# Tuning a helical minibinder against CutA

The target was the divalent-cation tolerance protein CutA.

Target sequence: MLESTSSARIVMTTVVSPEEGTRLGRALVEERLAACATLLPPVHSVYRWHDQIESSAETLLLLKTAVDQLPALESRLQELHSYQTPEFLVLAIEAGSHTYLHWLRSCLGAAMETTV

Starting binder: GIERLRRERAEAREIAKEYIAILREDADIIRHGDDSEEKERARKEFLDVTKEVAEIESLIRRLLRAIRALEQ

Every structure and binding outcome described here came from computation, not from experimental measurement.

## Contacts along both helices

Step 1 paired R31W on helix 1 with V53S on helix 2, and was predicted to weaken binding sharply. Binder R31 had rested against target Y83 and made a backbone hydrogen bond to target Y47, while binder V53 had leaned on target R23. The variant could not be placed reliably on CutA. Either the bulky indole or the loss of valine's nonpolar surface could have been responsible, and the starting design remained the incumbent.

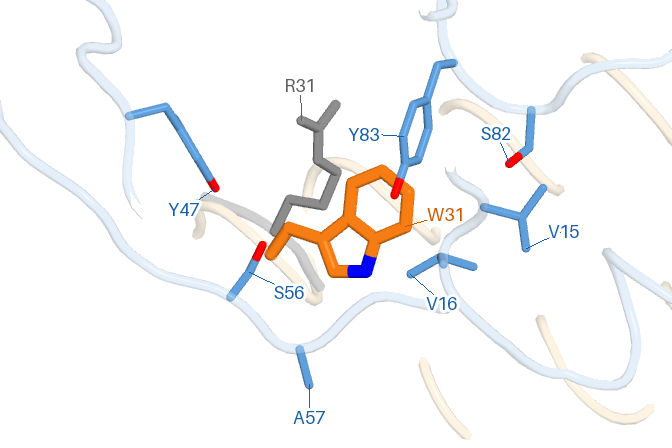
R31W laid onto the earlier pose, with the old side chain in gray, the new one in orange and target residues, including Y47 and Y83, in blue. In every panel, a dashed line is a polar contact in that particular model; only those that persist from model to model count as bonds in the text.

Step 2, R68F near the end of helix 2, left predicted binding about the same. The arginine had only grazed target A111, M112 and E113, and the phenylalanine found no lasting partner, so there was apparently little to lose or gain. R68 stayed.

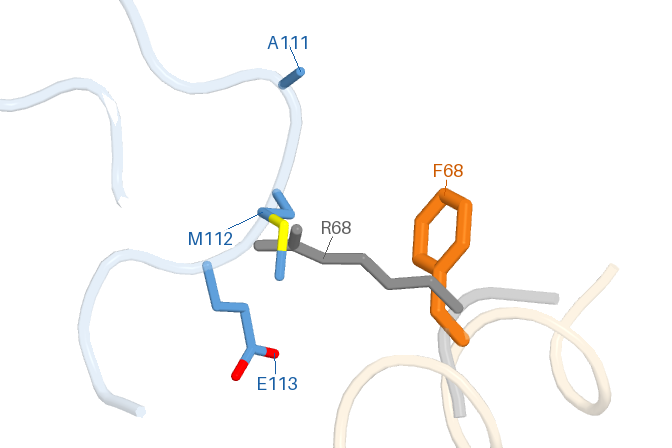
R68F beside target A111, M112 and E113.

In step 3, I20R on helix 1 was predicted to strengthen binding. Isoleucine had simply sat against target L80. Arginine preserved that contact and added a salt bridge to target E79 and a hydrogen bond to its backbone. The likely advantage was a side chain with both a hydrocarbon stem for the leucine and a charged tip for the neighboring acid. Elsewhere, binder R24 lost its hydrogen bond to the target Q78 backbone, and binder R61 traded target V116 for target A27. This design became the incumbent.

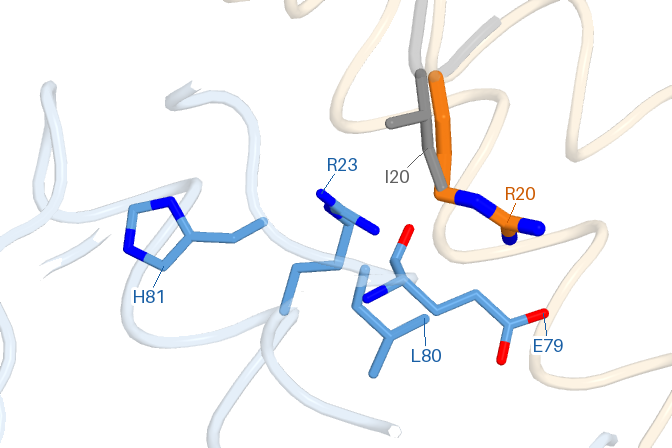
I20R with target R23, E79, L80 and H81.

Step 4 combined E57F and R68E on helix 2, and predicted binding fell steeply. Binder E57 had formed a salt bridge with target R23, while R68, in this incumbent, touched target M112 and hydrogen-bonded to the target A111 backbone. No dependable bound arrangement emerged, and the pair was dropped. Losing the salt bridge was a plausible cause, but could not be separated from the charge reversal at position 68.

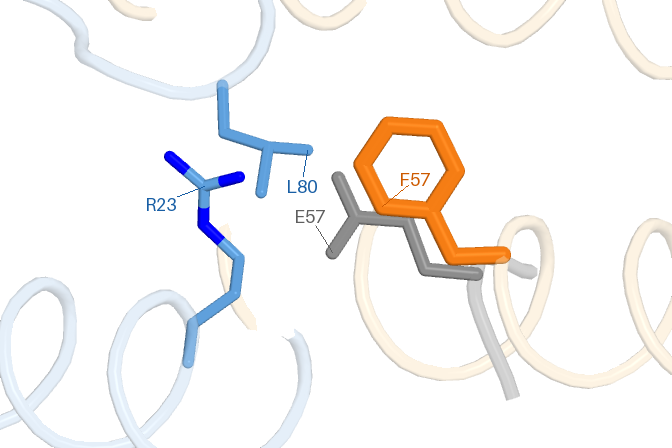
E57F near target R23 and L80.

## The target's acidic pair, aromatic patch and tail

With R61I on helix 2, step 5 made no real difference to predicted binding and was not kept. Arginine had contacted target A27, E30 and E31, forming a salt bridge with E30. Isoleucine retained only a packing contact with E30, which suggested that this salt bridge was dispensable.

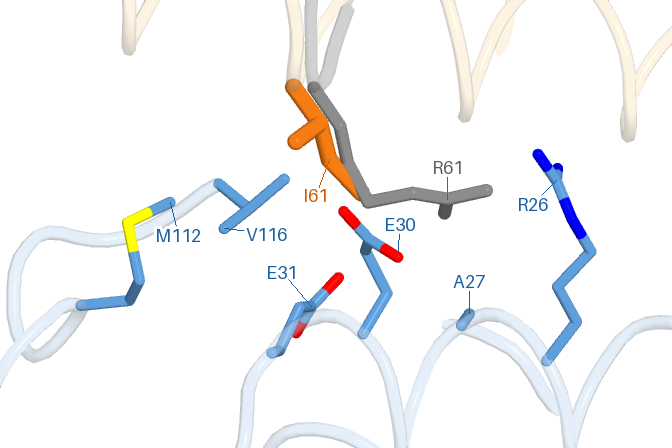
R61I among target A27, E30, E31 and V116.

H32Q on helix 1, the substitution in step 6, was predicted to weaken binding. Histidine had nestled against target Y47, W49 and E54, with hydrogen bonds to the latter two, whereas glutamine merely brushed W49. Glutamine can also form hydrogen bonds, so the flat, rigid ring probably mattered for fitting this aromatic patch and aligning the polar atoms. H32 was retained.

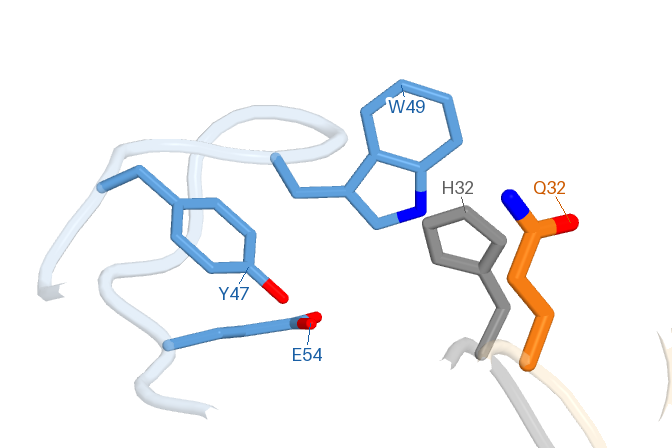
H32Q with target Y47, W49 and E54.

Step 7 tried R61K, which weakened predicted binding and was discarded. Lysine gave up arginine's contact with target A27 but formed salt bridges with both target E30 and E31, and binder R24 regained its bond to the target Q78 backbone. These contacts did not readily explain the decline.

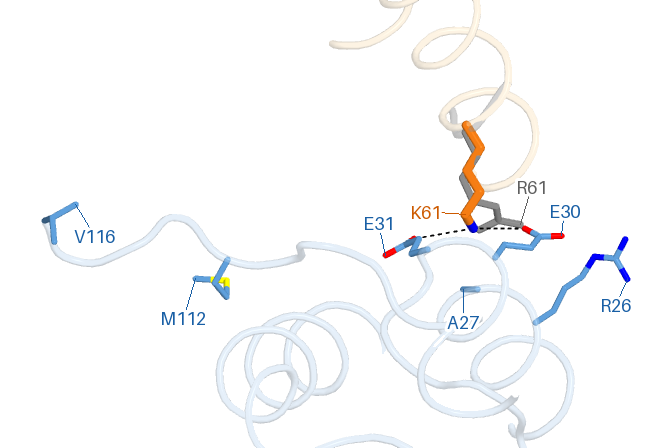
R61K facing target A27, E30 and E31.

Predicted binding held steady in step 8, which introduced R68L. Leucine lost the hydrogen bond to the target A111 backbone and only skimmed target M112, while binder R13 picked up a contact with target T115. As with R68F, the arginine seemed to contribute little. The incumbent stood.

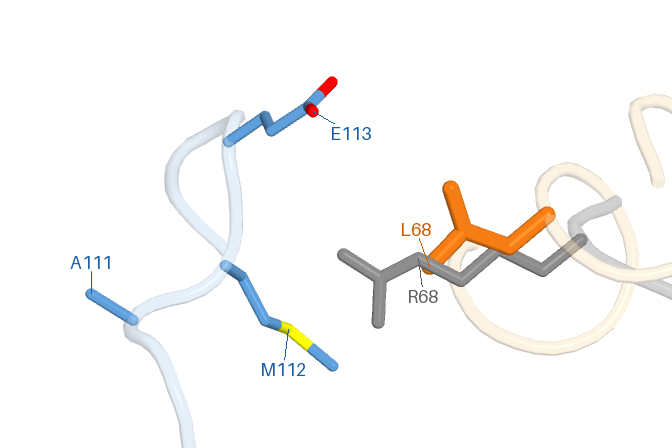
R68L alongside target A111, M112 and E113.

## Around target E20 and S82

Step 9 placed L23F on helix 1 and was predicted to weaken binding greatly. Leucine had lain just within reach of target E20, R23 and S82, and phenylalanine pressed against the latter two. Binder R31 gained a salt bridge with target E58, but binder R13 and R20 lost their hydrogen bonds to the target backbone. Binder T50 also lost touch with target R23, whose positive charge now lay near binder R20. The larger ring may have pushed the partners out of register, and L23 was kept.

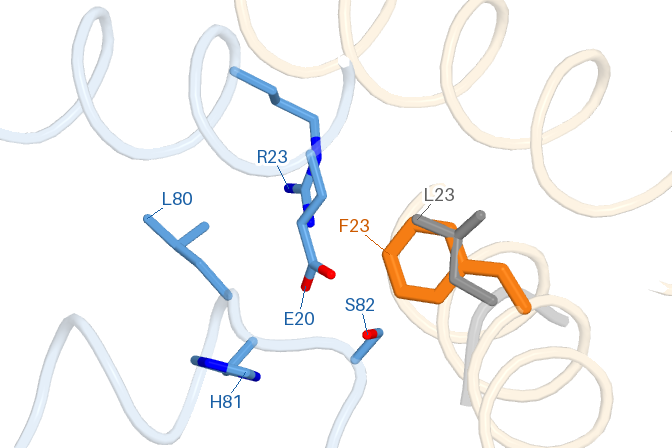
L23F with target E20, R23 and S82.

Step 10 brought L23W together with R61F, and modelled binding was again far weaker. The light contacts of binder L23 and the salt bridge from binder R61 to target E30 gave way to a complex too uncertain to interpret. Crowding at binder position 23 would fit step 9, although neither substitution was tested alone. Both were set aside.

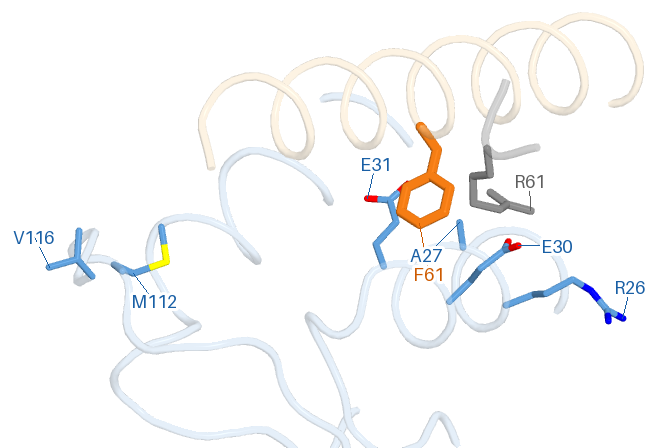
R61F near target E30, E31 and V116.

For step 11, F46H on helix 2, the prediction was stronger binding. Phenylalanine had lain against target V16, E20 and S82. Histidine still packed against V16 and E20, and now hydrogen-bonded to E20 and S82. A compact ring with polar nitrogens appeared to suit this partly polar site better than a purely nonpolar one. The new incumbent carried I20R and F46H.

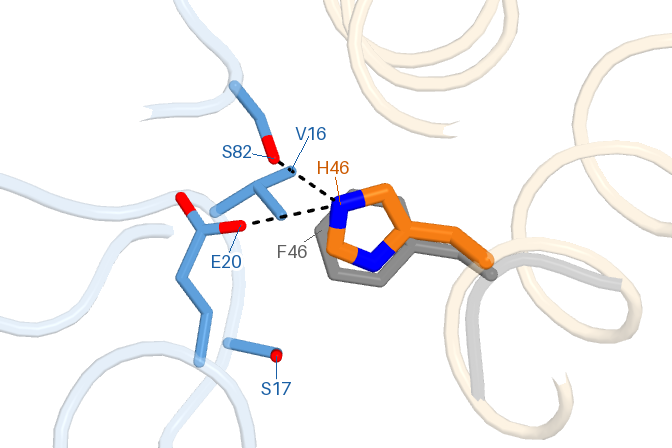
F46H among target V16, S17, E20 and S82.

Step 12 made A27E on binder helix 1, at a large cost to predicted binding. The alanine methyl had fitted against target S82 and Y83, and the glutamate variant had no trustworthy placement. A longer, charged side chain probably lacked room there, and target E20 nearby may have repelled it. Alanine stayed.

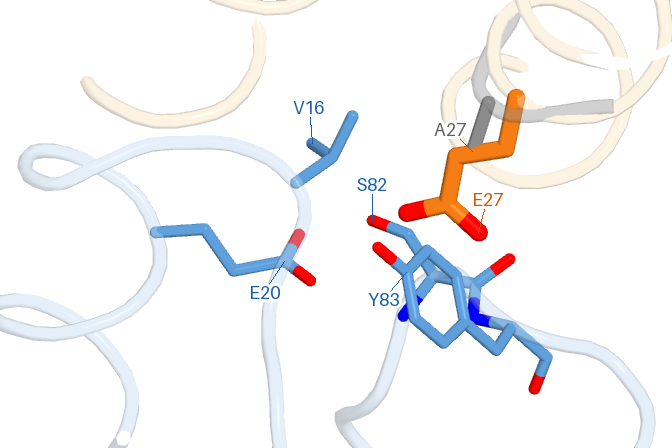
Binder A27E laid onto the earlier pose, with target V16, E20, S82 and Y83.

## Along the target's V16 to E31 stretch and its tail

Step 13 repeated R61K on the newer incumbent, this time with essentially no change in predicted binding. Here arginine already formed salt bridges with target E30 and E31, but also sat near the like charge of target R76. Lysine kept both bridges, hydrogen-bonded to the target A27 backbone and touched target V116. It was not adopted, and the contrast with step 7 suggested that a substitution's effect can depend on its background.

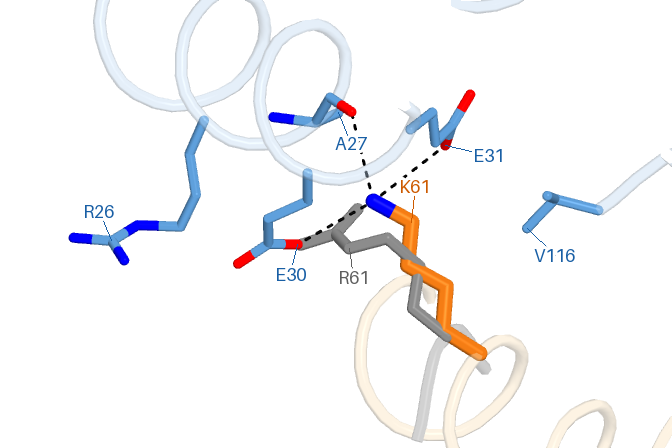
R61K with target A27, E30, E31 and V116.

In step 14, H46Y was predicted to weaken binding severely. Tyrosine maintained the packing against target V16 and E20 and the hydrogen bond to E20, but lost the one to target S82. Binder T50 and R61 also lost packing against target R23 and E31 respectively, although binder R31 gained a salt bridge with target E58. Since phenylalanine had also lacked the S82 bond, tyrosine's extra length may have added to the damage by displacing helix 2. H46 remained.

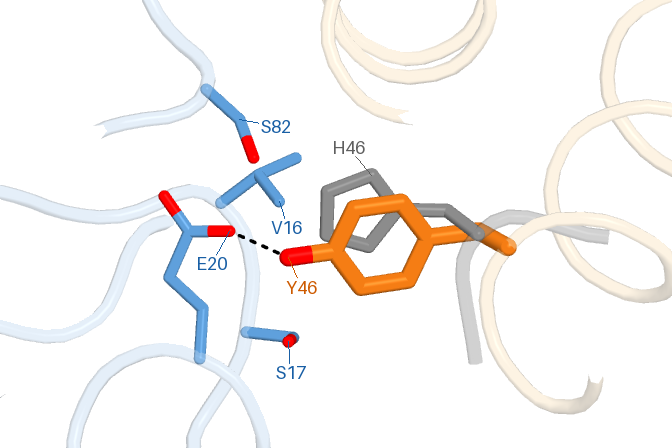
H46Y beside target V16, S17, E20 and S82.

Step 15, I30M on helix 1, was neutral for predicted binding and was not carried forward. Both side chains rested on target V16, which binder A27 now touched as well. Either nonpolar shape seemed adequate.

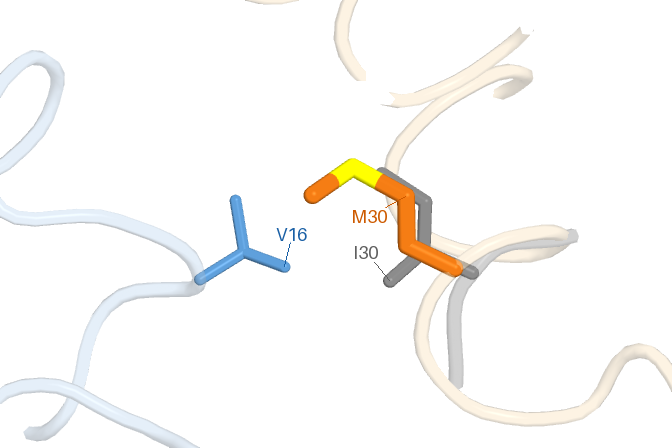
I30M next to target V16.

L64H on helix 2 followed in step 16 and scarcely moved predicted binding. Leucine had made no consistent contact with CutA. Histidine reached target V116, but binder R13 stopped packing against that residue, so the changes may have cancelled. The incumbent kept L64.

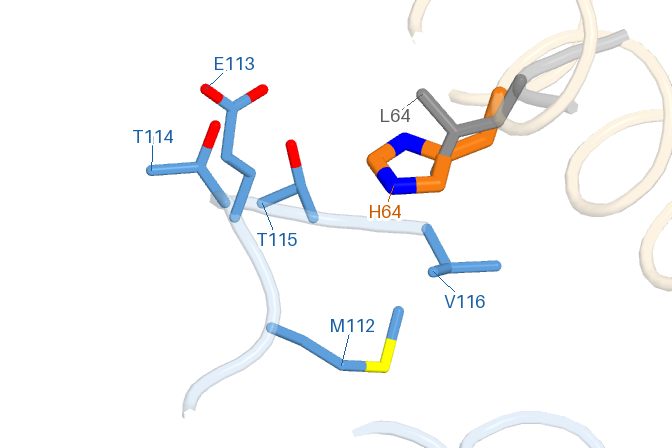
L64H with the target tail from M112 to V116.

Step 17 introduced A54S on helix 2, and binding was predicted to stay much as it was. Both residues lay against target R23, and the added hydroxyl found no hydrogen-bond partner on the target. The substitution was not retained.

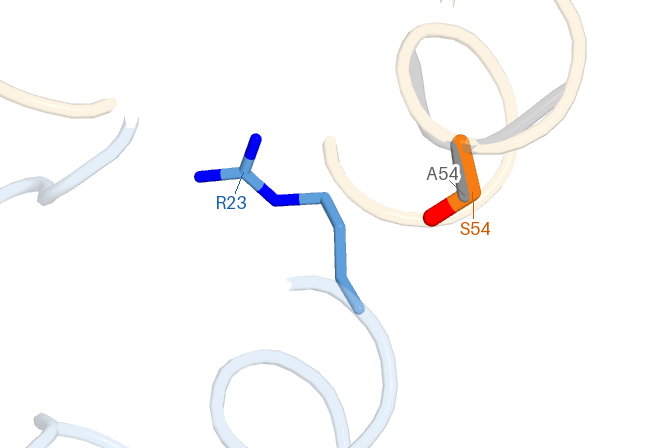
A54S beside target R23.

## Target Y83 and the V116 end

Step 18 reversed a charge on helix 1 with R31E, which was predicted to weaken binding drastically. Arginine had lain against target Y83, and the variant yielded no reliable complex. Glutamate offers less surface to an aromatic ring and may have been repelled by target E54 and E58. The result fitted a role for binder R31 in step 1 without proving it, and arginine stayed.

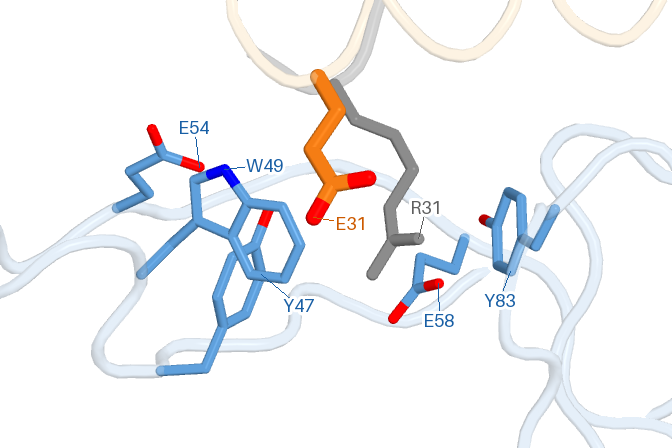
R31E laid onto the earlier pose, with target Y47, W49, E54, E58 and Y83.

Step 19 joined R61F and L64F on helix 2, and together they were predicted to strengthen binding. F61 gave up arginine's salt bridges but still lay against target E30 and E31, and it removed a positive charge from near target R76. Both new rings contacted target V116, whereas L64 had lacked a stable partner. Meanwhile, binder R13 lost its packing against V116, and binder R20 lost its bond to the target E79 backbone and came near target R23.

A shared nonpolar cradle for V116 plausibly outweighed those losses, though neither substitution could be credited alone. The result also made L23W the likelier culprit in step 10. Both phenylalanines were carried forward.

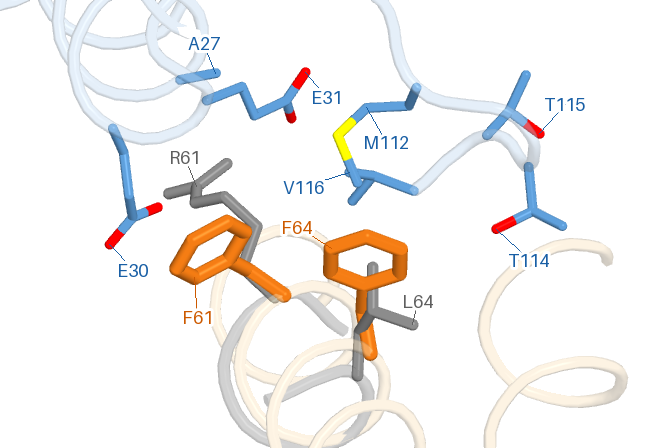
R61F and L64F with target E30, E31, T115 and V116.

## What CutA wants from a binder

The best design carried I20R, F46H, R61F and L64F. It had a confidently modelled interface and was predicted to bind far more strongly than the starting design.

Final binder: GIERLRRERAEAREIAKEYRAILREDADIIRHGDDSEEKERARKEHLDVTKEVAEIESLIFRLFRAIRALEQ

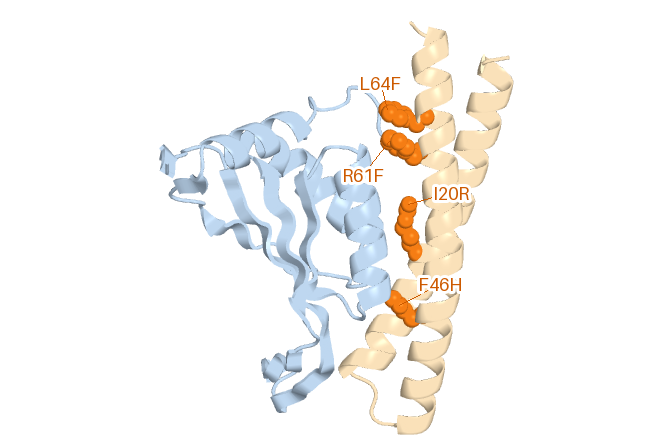
The whole final complex, with the target in pale blue, the binder in pale orange and the side chains that differ from the start as orange spheres.

On helix 1, the predictions favored a small residue at binder position 27 against target S82 and Y83, arginine at 31 against target Y83, and histidine at 32 for target Y47, W49 and E54. Arginine was preferred to isoleucine at binder position 20, although in the final model it retained its contact with target L80 without the bonds to E79, and sat near the like charges of target R23 and R76. Binder R9, R13 and R24, along with R43 on helix 2, hydrogen-bonded to the target backbone but were never varied.

On helix 2, the predictions favored histidine at 46, bridging target E20 and S82, and paired phenylalanines at 61 and 64 around target V116. Binder V53 and E57 met target R23 with a nonpolar surface and an opposite charge, though each was changed only as part of a pair. Binder positions 30, 54 and 68 tolerated the single substitutions tried without benefiting.

The predictions argued against large aromatics at binder position 23, glutamate at 27 or 31, glutamine at 32 and tyrosine at 46. Extra salt bridges were no guarantee of improvement, and the modelled gains came from side chains that appeared to match both the space and the polarity of their site.